The binder covers a broad surface of a nitroreductase from Desulfatibacillum, made up of exposed helices, the loops around them and a short stretch of strand. It is a 64-residue minibinder that lays two helices against this surface and extends its C-terminal tail toward the strand. All structures and effects on binding described here come from computation, not experiment.

Target sequence: MNILDAVRARKSIRNFLPDPVPKDLLSGILEDACRAPSANNTQPWECFMLGGNVLEEVRQTNLEQLRAGVFPEPESVLIDWPKDSVYRTRQVDLAIELFRLMDIQRDDHEGRAKWMERGFGYFNAPAALIVVADKCLPETGPLLDIGCFLQTFCLLCTANGLGTCIEDQGVMYSKTLRQIVGIPDEKRIIMAVAVGYPDWDFPANAIKSSRVSANDLTTWVGFD

Starting binder: MSFDEALEKMYNKVIGKRQRKRVIKEIEEMIKNGASKEEILKFIEESEKKFEYWRRQFIGMEIE

Computed backbone of the complex, before any changes:
């Protein structure tokens, strides 16, 4: 798959086939993803690639805490859109389209709650990438570089027939995640990526999220 | 009914109900263990901030 095909095909996958992803495939993808740029080539990303029984333990522990009414306690708050902003509107529009694809009605409170659990379980993915950064770095400093790394990783996954979903829910119970995985105290937990072979029969995977036109987001200065 | 009204109802009836039940049990335990009025009021205030934040976020937090 060439780069244009990967860029156009990459989307957030919200259900995966149970087939395990080979470690050698993930290792090769991770090595290539390290070609991502970073400020001063500092490469401030570190990864924990989860699979098998460890991932299943994290999945079940997240779901148990959510169902027991434990408040999430994430170490990084990256998603918090201002009320009455176009960003909140876009967040809501995405949710409406996903509910429509899944045929979950507005008054189906249990169905909506079950839908919301899925990210805490990594969308049933057989593998998950946890990205961390040293706490000695500023909280926002490494985030641009980590974004470059995560998108490079997702494009490479797409090019290899894998699907991904970058998501916060998987790291929202950070204390138990750290304990189960053995993440050192000096590392701040940033973000998760669910990874696996896409389940293309799952209705939410048909999502076609819109984009604002590049012309609407671009002011040309010095061009005719 | 607006999407935000529907989200609030879903949250209050399912997710938030479980969280409130847990918060009430923690308050009861604090009282039993002799917590001061100031400690209990601070816990309630902190819990209310968490309810307001999470109510808005339970529509998904994926990088799309």

The first mutant, R22L, alters an arginine in the binder's first helix that rests against the target's Gly69 and Val70. Predicted affinity is essentially unchanged, and the starting design remains the incumbent, the best so far. Leucine touches the same loop residues, which suggests that this contact does not need a positive charge.

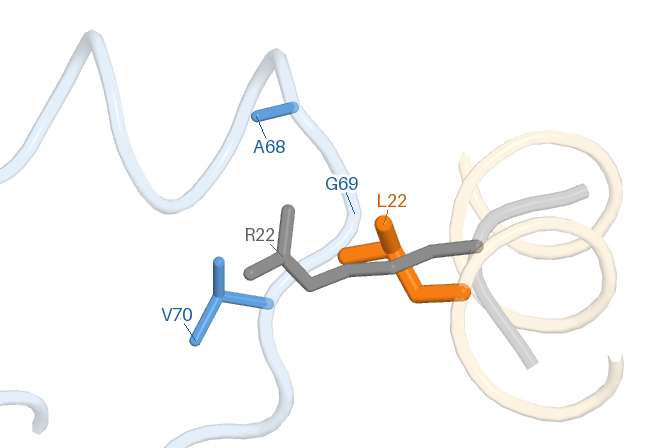
R22L beside the target's Ala68, Gly69 and Val70, with the old side chain in gray, the new one in orange and target residues in blue. In every panel, a dashed line is a polar contact in that particular model; the discussion ignores those that don't recur across predictions.

In the second helix, R56K replaces an arginine that forms a salt bridge with the target's Asp80 and a backbone hydrogen bond to its Arg88. The mutant scores level with the incumbent and is not kept. Lysine preserves both interactions and adds a hydrogen bond to the backbone of the target's Trp81, so either basic side chain seems to serve.

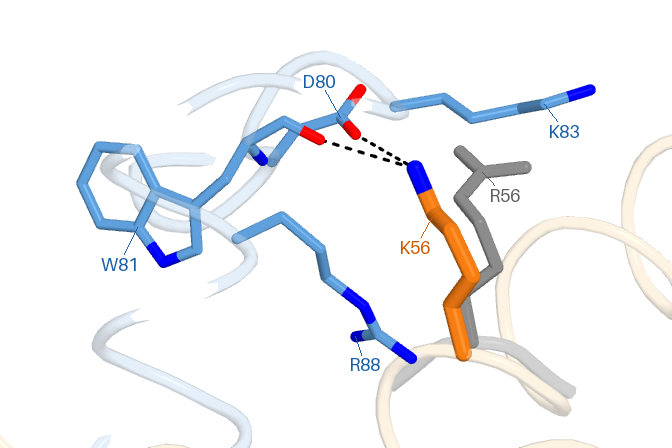
R56K with the target's Asp80, Trp81, Lys83 and Arg88.

E64Q removes the side-chain charge from the binder's C-terminal residue. Glu64 pairs with the target's Arg14, lies against Leu94, and hydrogen-bonds to Ser209 and, through its backbone, to Arg211. This mutant is predicted to bind worse. Glutamine gives up those partners for the target's Gln169, while the binder's Ile59 loses touch with Gln91 and Val92. Since the amide is nearly the same size as the acid, the charge is probably what holds the tail in place.

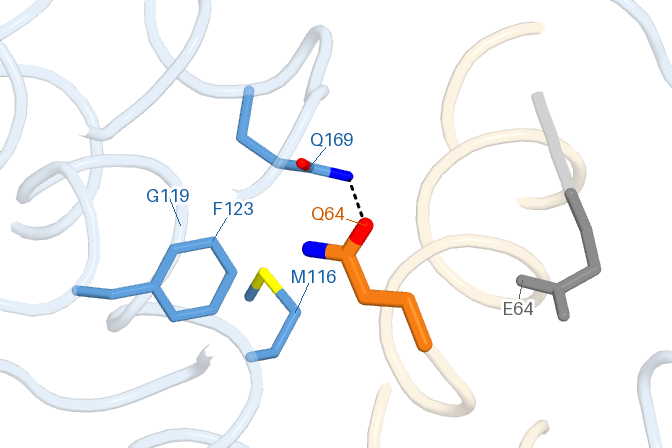
E64Q, with the old binder laid onto the new pose, near the target's Met116, Gly119, Phe123 and Gln169.

R22L+Y53N combines the earlier change beside the target's Gly69 and Val70 with replacement of Tyr53, which lies against the target's Asp80 and hydrogen-bonds to the backbone of Ile79. Predicted affinity is lower. Leu22 keeps its contacts, but Asn53 makes no lasting ones, and the binder's Val23 parts from the target's Phe71. Because R22L alone is neutral, the likelier cause is the short asparagine failing to reach the loop.

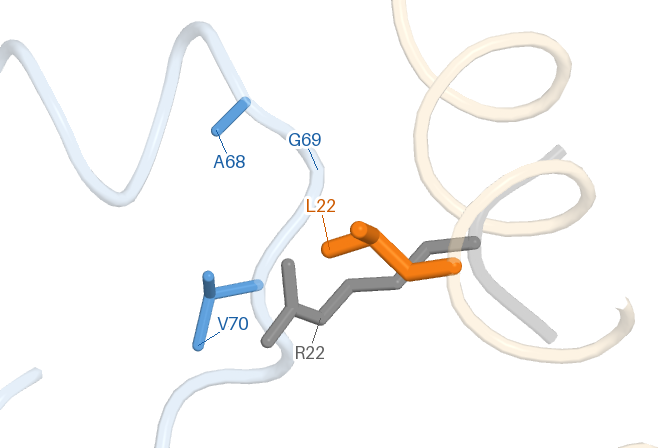
R22L in the double mutant, with the target's Ala68, Gly69 and Val70.

K9R+F51M changes both helices, where Lys9 touches the target's His109 and Phe51 meets its Phe71. The pair makes no clear difference to predicted binding. Arg9 only grazes the histidine, while Met51 maintains the contact with Phe71, suggesting that an aromatic ring is not required at position 51.

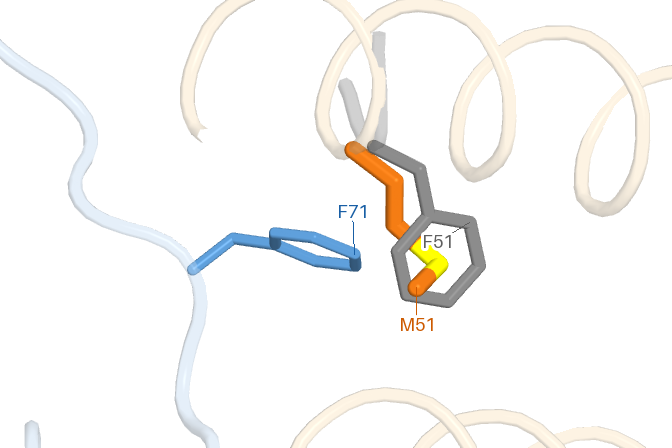
F51M against the target's Phe71.

K9N shortens and neutralizes that same lysine next to the target's His109. It scores about the same as the incumbent. Asparagine still reaches the histidine, and neither length nor charge appears to matter much here.

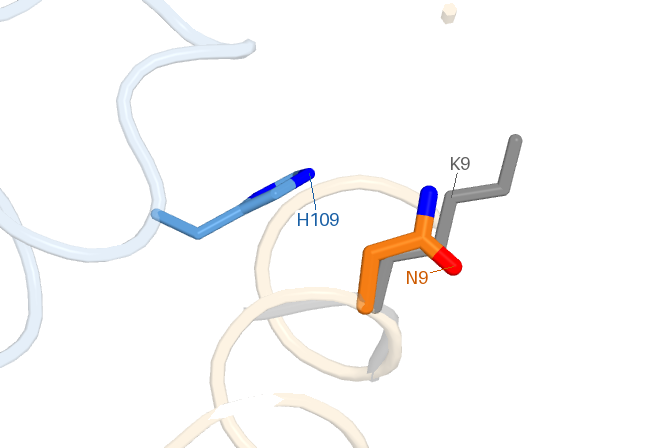
K9N beside the target's His109.

F51L+E64S replaces both the ring that meets the target's Phe71 and the glutamate held by its Arg14, Ser209 and Arg211. The mutant scores below the incumbent. Leu51 stays against Phe71, but Ser64 makes only glancing contacts and the binder shifts, with Ile59 again leaving the target's Gln91 and Val92. The resemblance to E64Q points toward the missing glutamate, although the two mutations are not separated here.

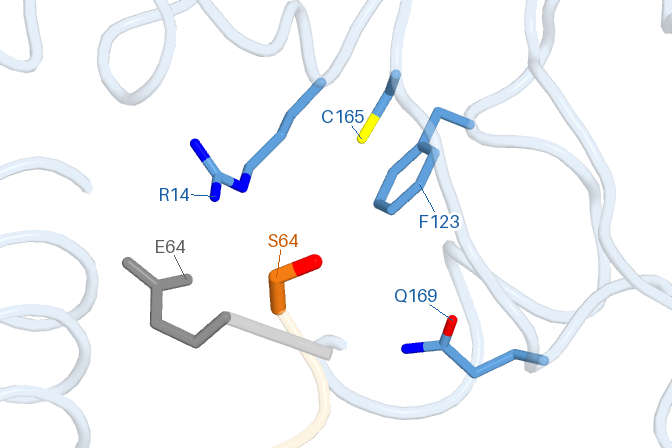
E64S, with the old binder laid onto the new pose, near the target's Arg14, Phe123, Cys165 and Gln169.

E62I+E64D alters both tail glutamates that pair with the target's Arg14. Glu62 also hydrogen-bonds to the target's Gln169 and lies against Phe123, Cys165 and Glu167. Binding is predicted to be worse. Ile62 scarcely meets Arg14, and Asp64 hydrogen-bonds to Ser12 and stays by Leu94, but forms no salt bridge. Isoleucine cannot pair with a charge and aspartate may be too short to do so here, so either mutation could contribute.

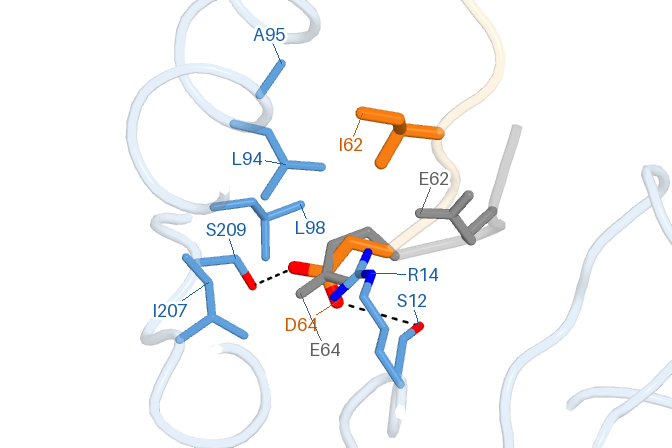
E62I+E64D among the target's Ser12, Arg14, Leu94, Ala95, Leu98, Ile207 and Ser209.

K13Q+E64A changes a first-helix lysine touching the target's His109, along with the terminal glutamate paired with its Arg14. Predicted affinity falls below that of the incumbent, which is still the starting design. Gln13 only brushes His109, Ala64 hardly reaches Ser12 or Arg14, and the binder's Met61 loses its packing against Ile79 and Asp168. Lys13 may play a part, but the result fits the pattern of every mutant lacking Glu64.

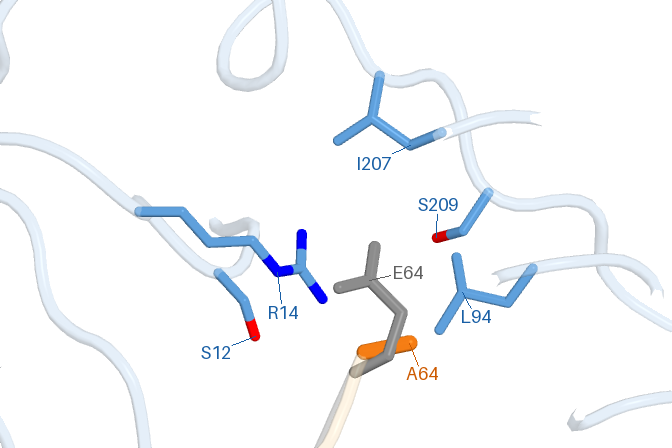
E64A with the target's Ser12, Arg14, Leu94, Ile207 and Ser209.

A6E+I15L acts on the first helix, where Ala6 sits against the target's Arg106 and Ile15 against its Ala113. The mutant is predicted to bind about as well as the incumbent and is set aside. Glu6 gains a salt bridge with Arg106, and Leu15 contacts the target's Leu66 instead of Ala113. The binder's Phe3 and Trp54 meanwhile lose some packing, which may offset the new ion pair.

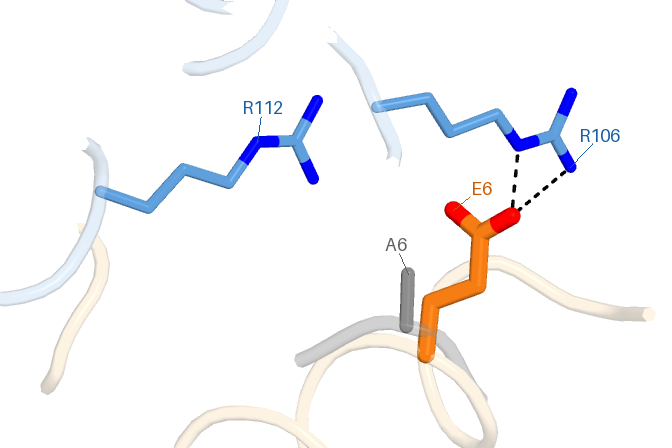
A6E with the target's Arg106 and Arg112.

K13R+R22N revisits the lysine at the target's His109 and the arginine over its Gly69 and Val70. Again, predicted affinity hardly moves. Arg13 retains the histidine contact, while Asn22 hydrogen-bonds to the backbone of the target's Ala68 and Gly69. Position 22 thus seems to accept charged, nonpolar and neutral polar side chains alike.

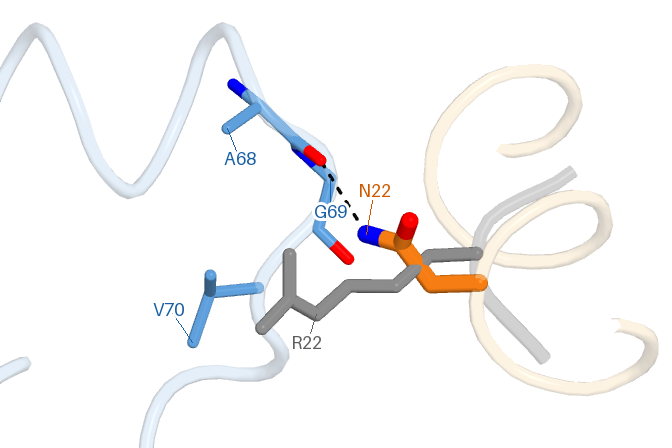
R22N beside the target's Ala68, Gly69 and Val70.

F3D puts an acid at the start of the first helix, in place of a phenylalanine lying on the target's Val92, Ala95, Ile96 and Phe99. It is predicted to bind better and becomes the incumbent. Asp3 stays in contact with Ile96 and forms a salt bridge with the target's Arg106. The binder's Ser2 gains a backbone hydrogen bond to that arginine, and its Asp4 and Leu7 now meet Val92. Removing a ring from a hydrophobic patch would usually be costly, but the smaller residue may let its neighbours settle closer, and aspartate generally suits a helix N-terminus. Since A6E+I15L also pairs with Arg106 without a gain, the salt bridge may not be the whole explanation.

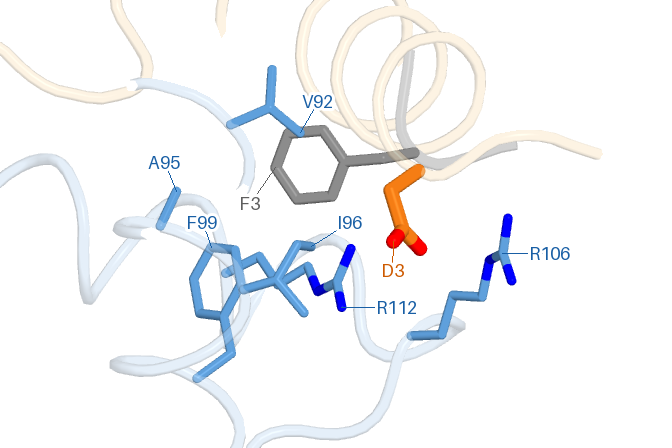
F3D with the target's Val92, Ala95, Ile96, Phe99, Arg106 and Arg112.

On this new background, M61L changes a tail methionine that touches the target's Asp168, Gln169 and Met172 and shares a main-chain hydrogen bond with Asp168. The mutant scores on a par with the incumbent and is not adopted. Leucine keeps the hydrogen bond and the Gln169 contact, but packs against Ile79 instead of Asp168 and Met172, apparently an even exchange.

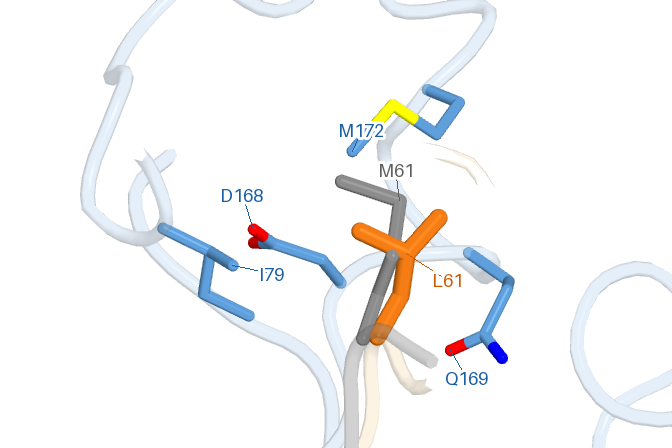
M61L with the target's Ile79, Asp168, Gln169 and Met172.

F51L+M61L joins that tail mutation to replacement of the phenylalanine facing the target's Phe71. Predicted affinity is higher, and both mutations are carried forward alongside F3D. Leu51 holds the Phe71 contact and Leu61 behaves as it does alone, while the binder's Tyr53 and Gly60 lose their hydrogen bonds to the target's Ile79 and Gln91. The contacts do not explain the gain. As M61L alone is neutral, the benefit presumably comes from Leu51 or from the two leucines together.

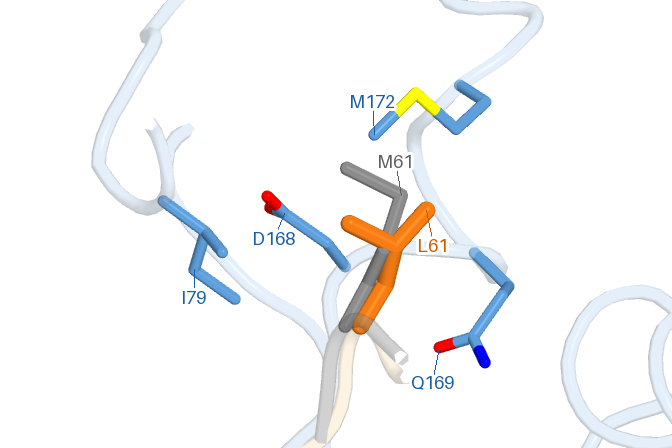
M61L in the double mutant, with the target's Ile79, Asp168, Gln169 and Met172.

I59P changes a residue near the start of the tail that, in the incumbent, touches the target's Met116 and makes a backbone hydrogen bond to its Gln91. Predicted binding is about the same, so isoleucine stays. Proline lies against Gln91, and the neighbouring Gly60 takes over the hydrogen bonding, which may make up for the lost contacts.

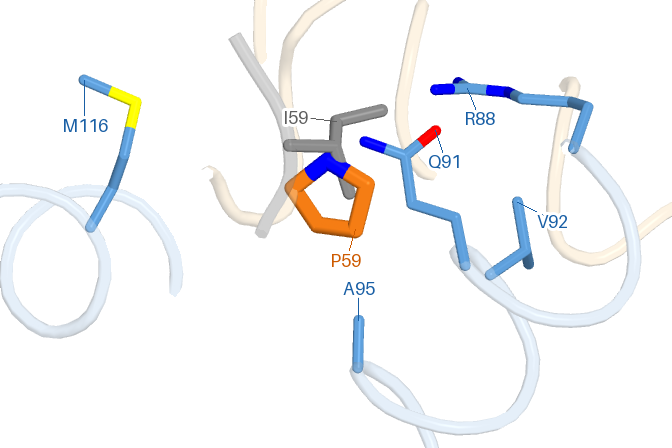
I59P with the target's Arg88, Gln91, Val92, Ala95 and Met116.

The best design overall is therefore F3D+F51L+M61L, which is predicted to bind far better than the starting binder and has a confidently modelled interface.

Final binder: MSDDEALEKMYNKVIGKRQRKRVIKEIEEMIKNGASKEEILKFIEESEKKLEYWRRQFIGLEIE

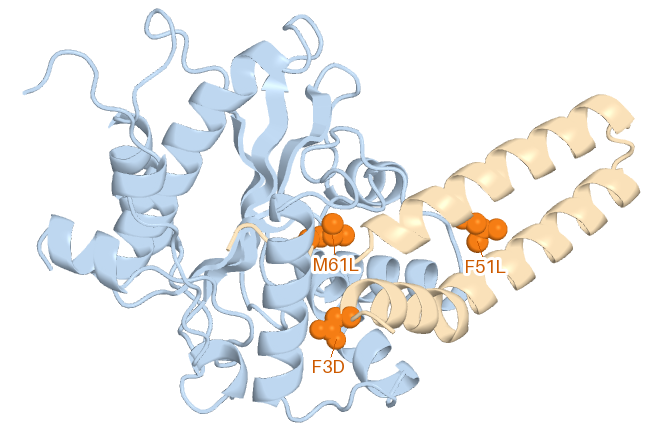
The final complex, with the target in pale blue, the binder in pale orange and the side chains that differ from the start as orange spheres.

Against this target, the predictions favor above all an acidic tail. The binder's Glu62 and Glu64 both pair with the target's Arg14, while positions 61 and 63 form main-chain hydrogen bonds with Asp168 and Ile166 and set nonpolar side chains against Ile79. At the other end, aspartate is preferred to phenylalanine at position 3, near the target's Arg106. Between them, the models favor leucine at 51 against Phe71, in company with leucine at 61, and accept either arginine or lysine at 56 opposite Asp80. The binder's Met10, Val14, Trp54 and Phe58 supply further hydrophobic packing, though none is tested by mutation, and positions 9, 22 and 59 appear tolerant. The changes to avoid are neutralizing or shortening Glu64 and, on less direct evidence, making position 62 nonpolar or cutting Tyr53 back to asparagine.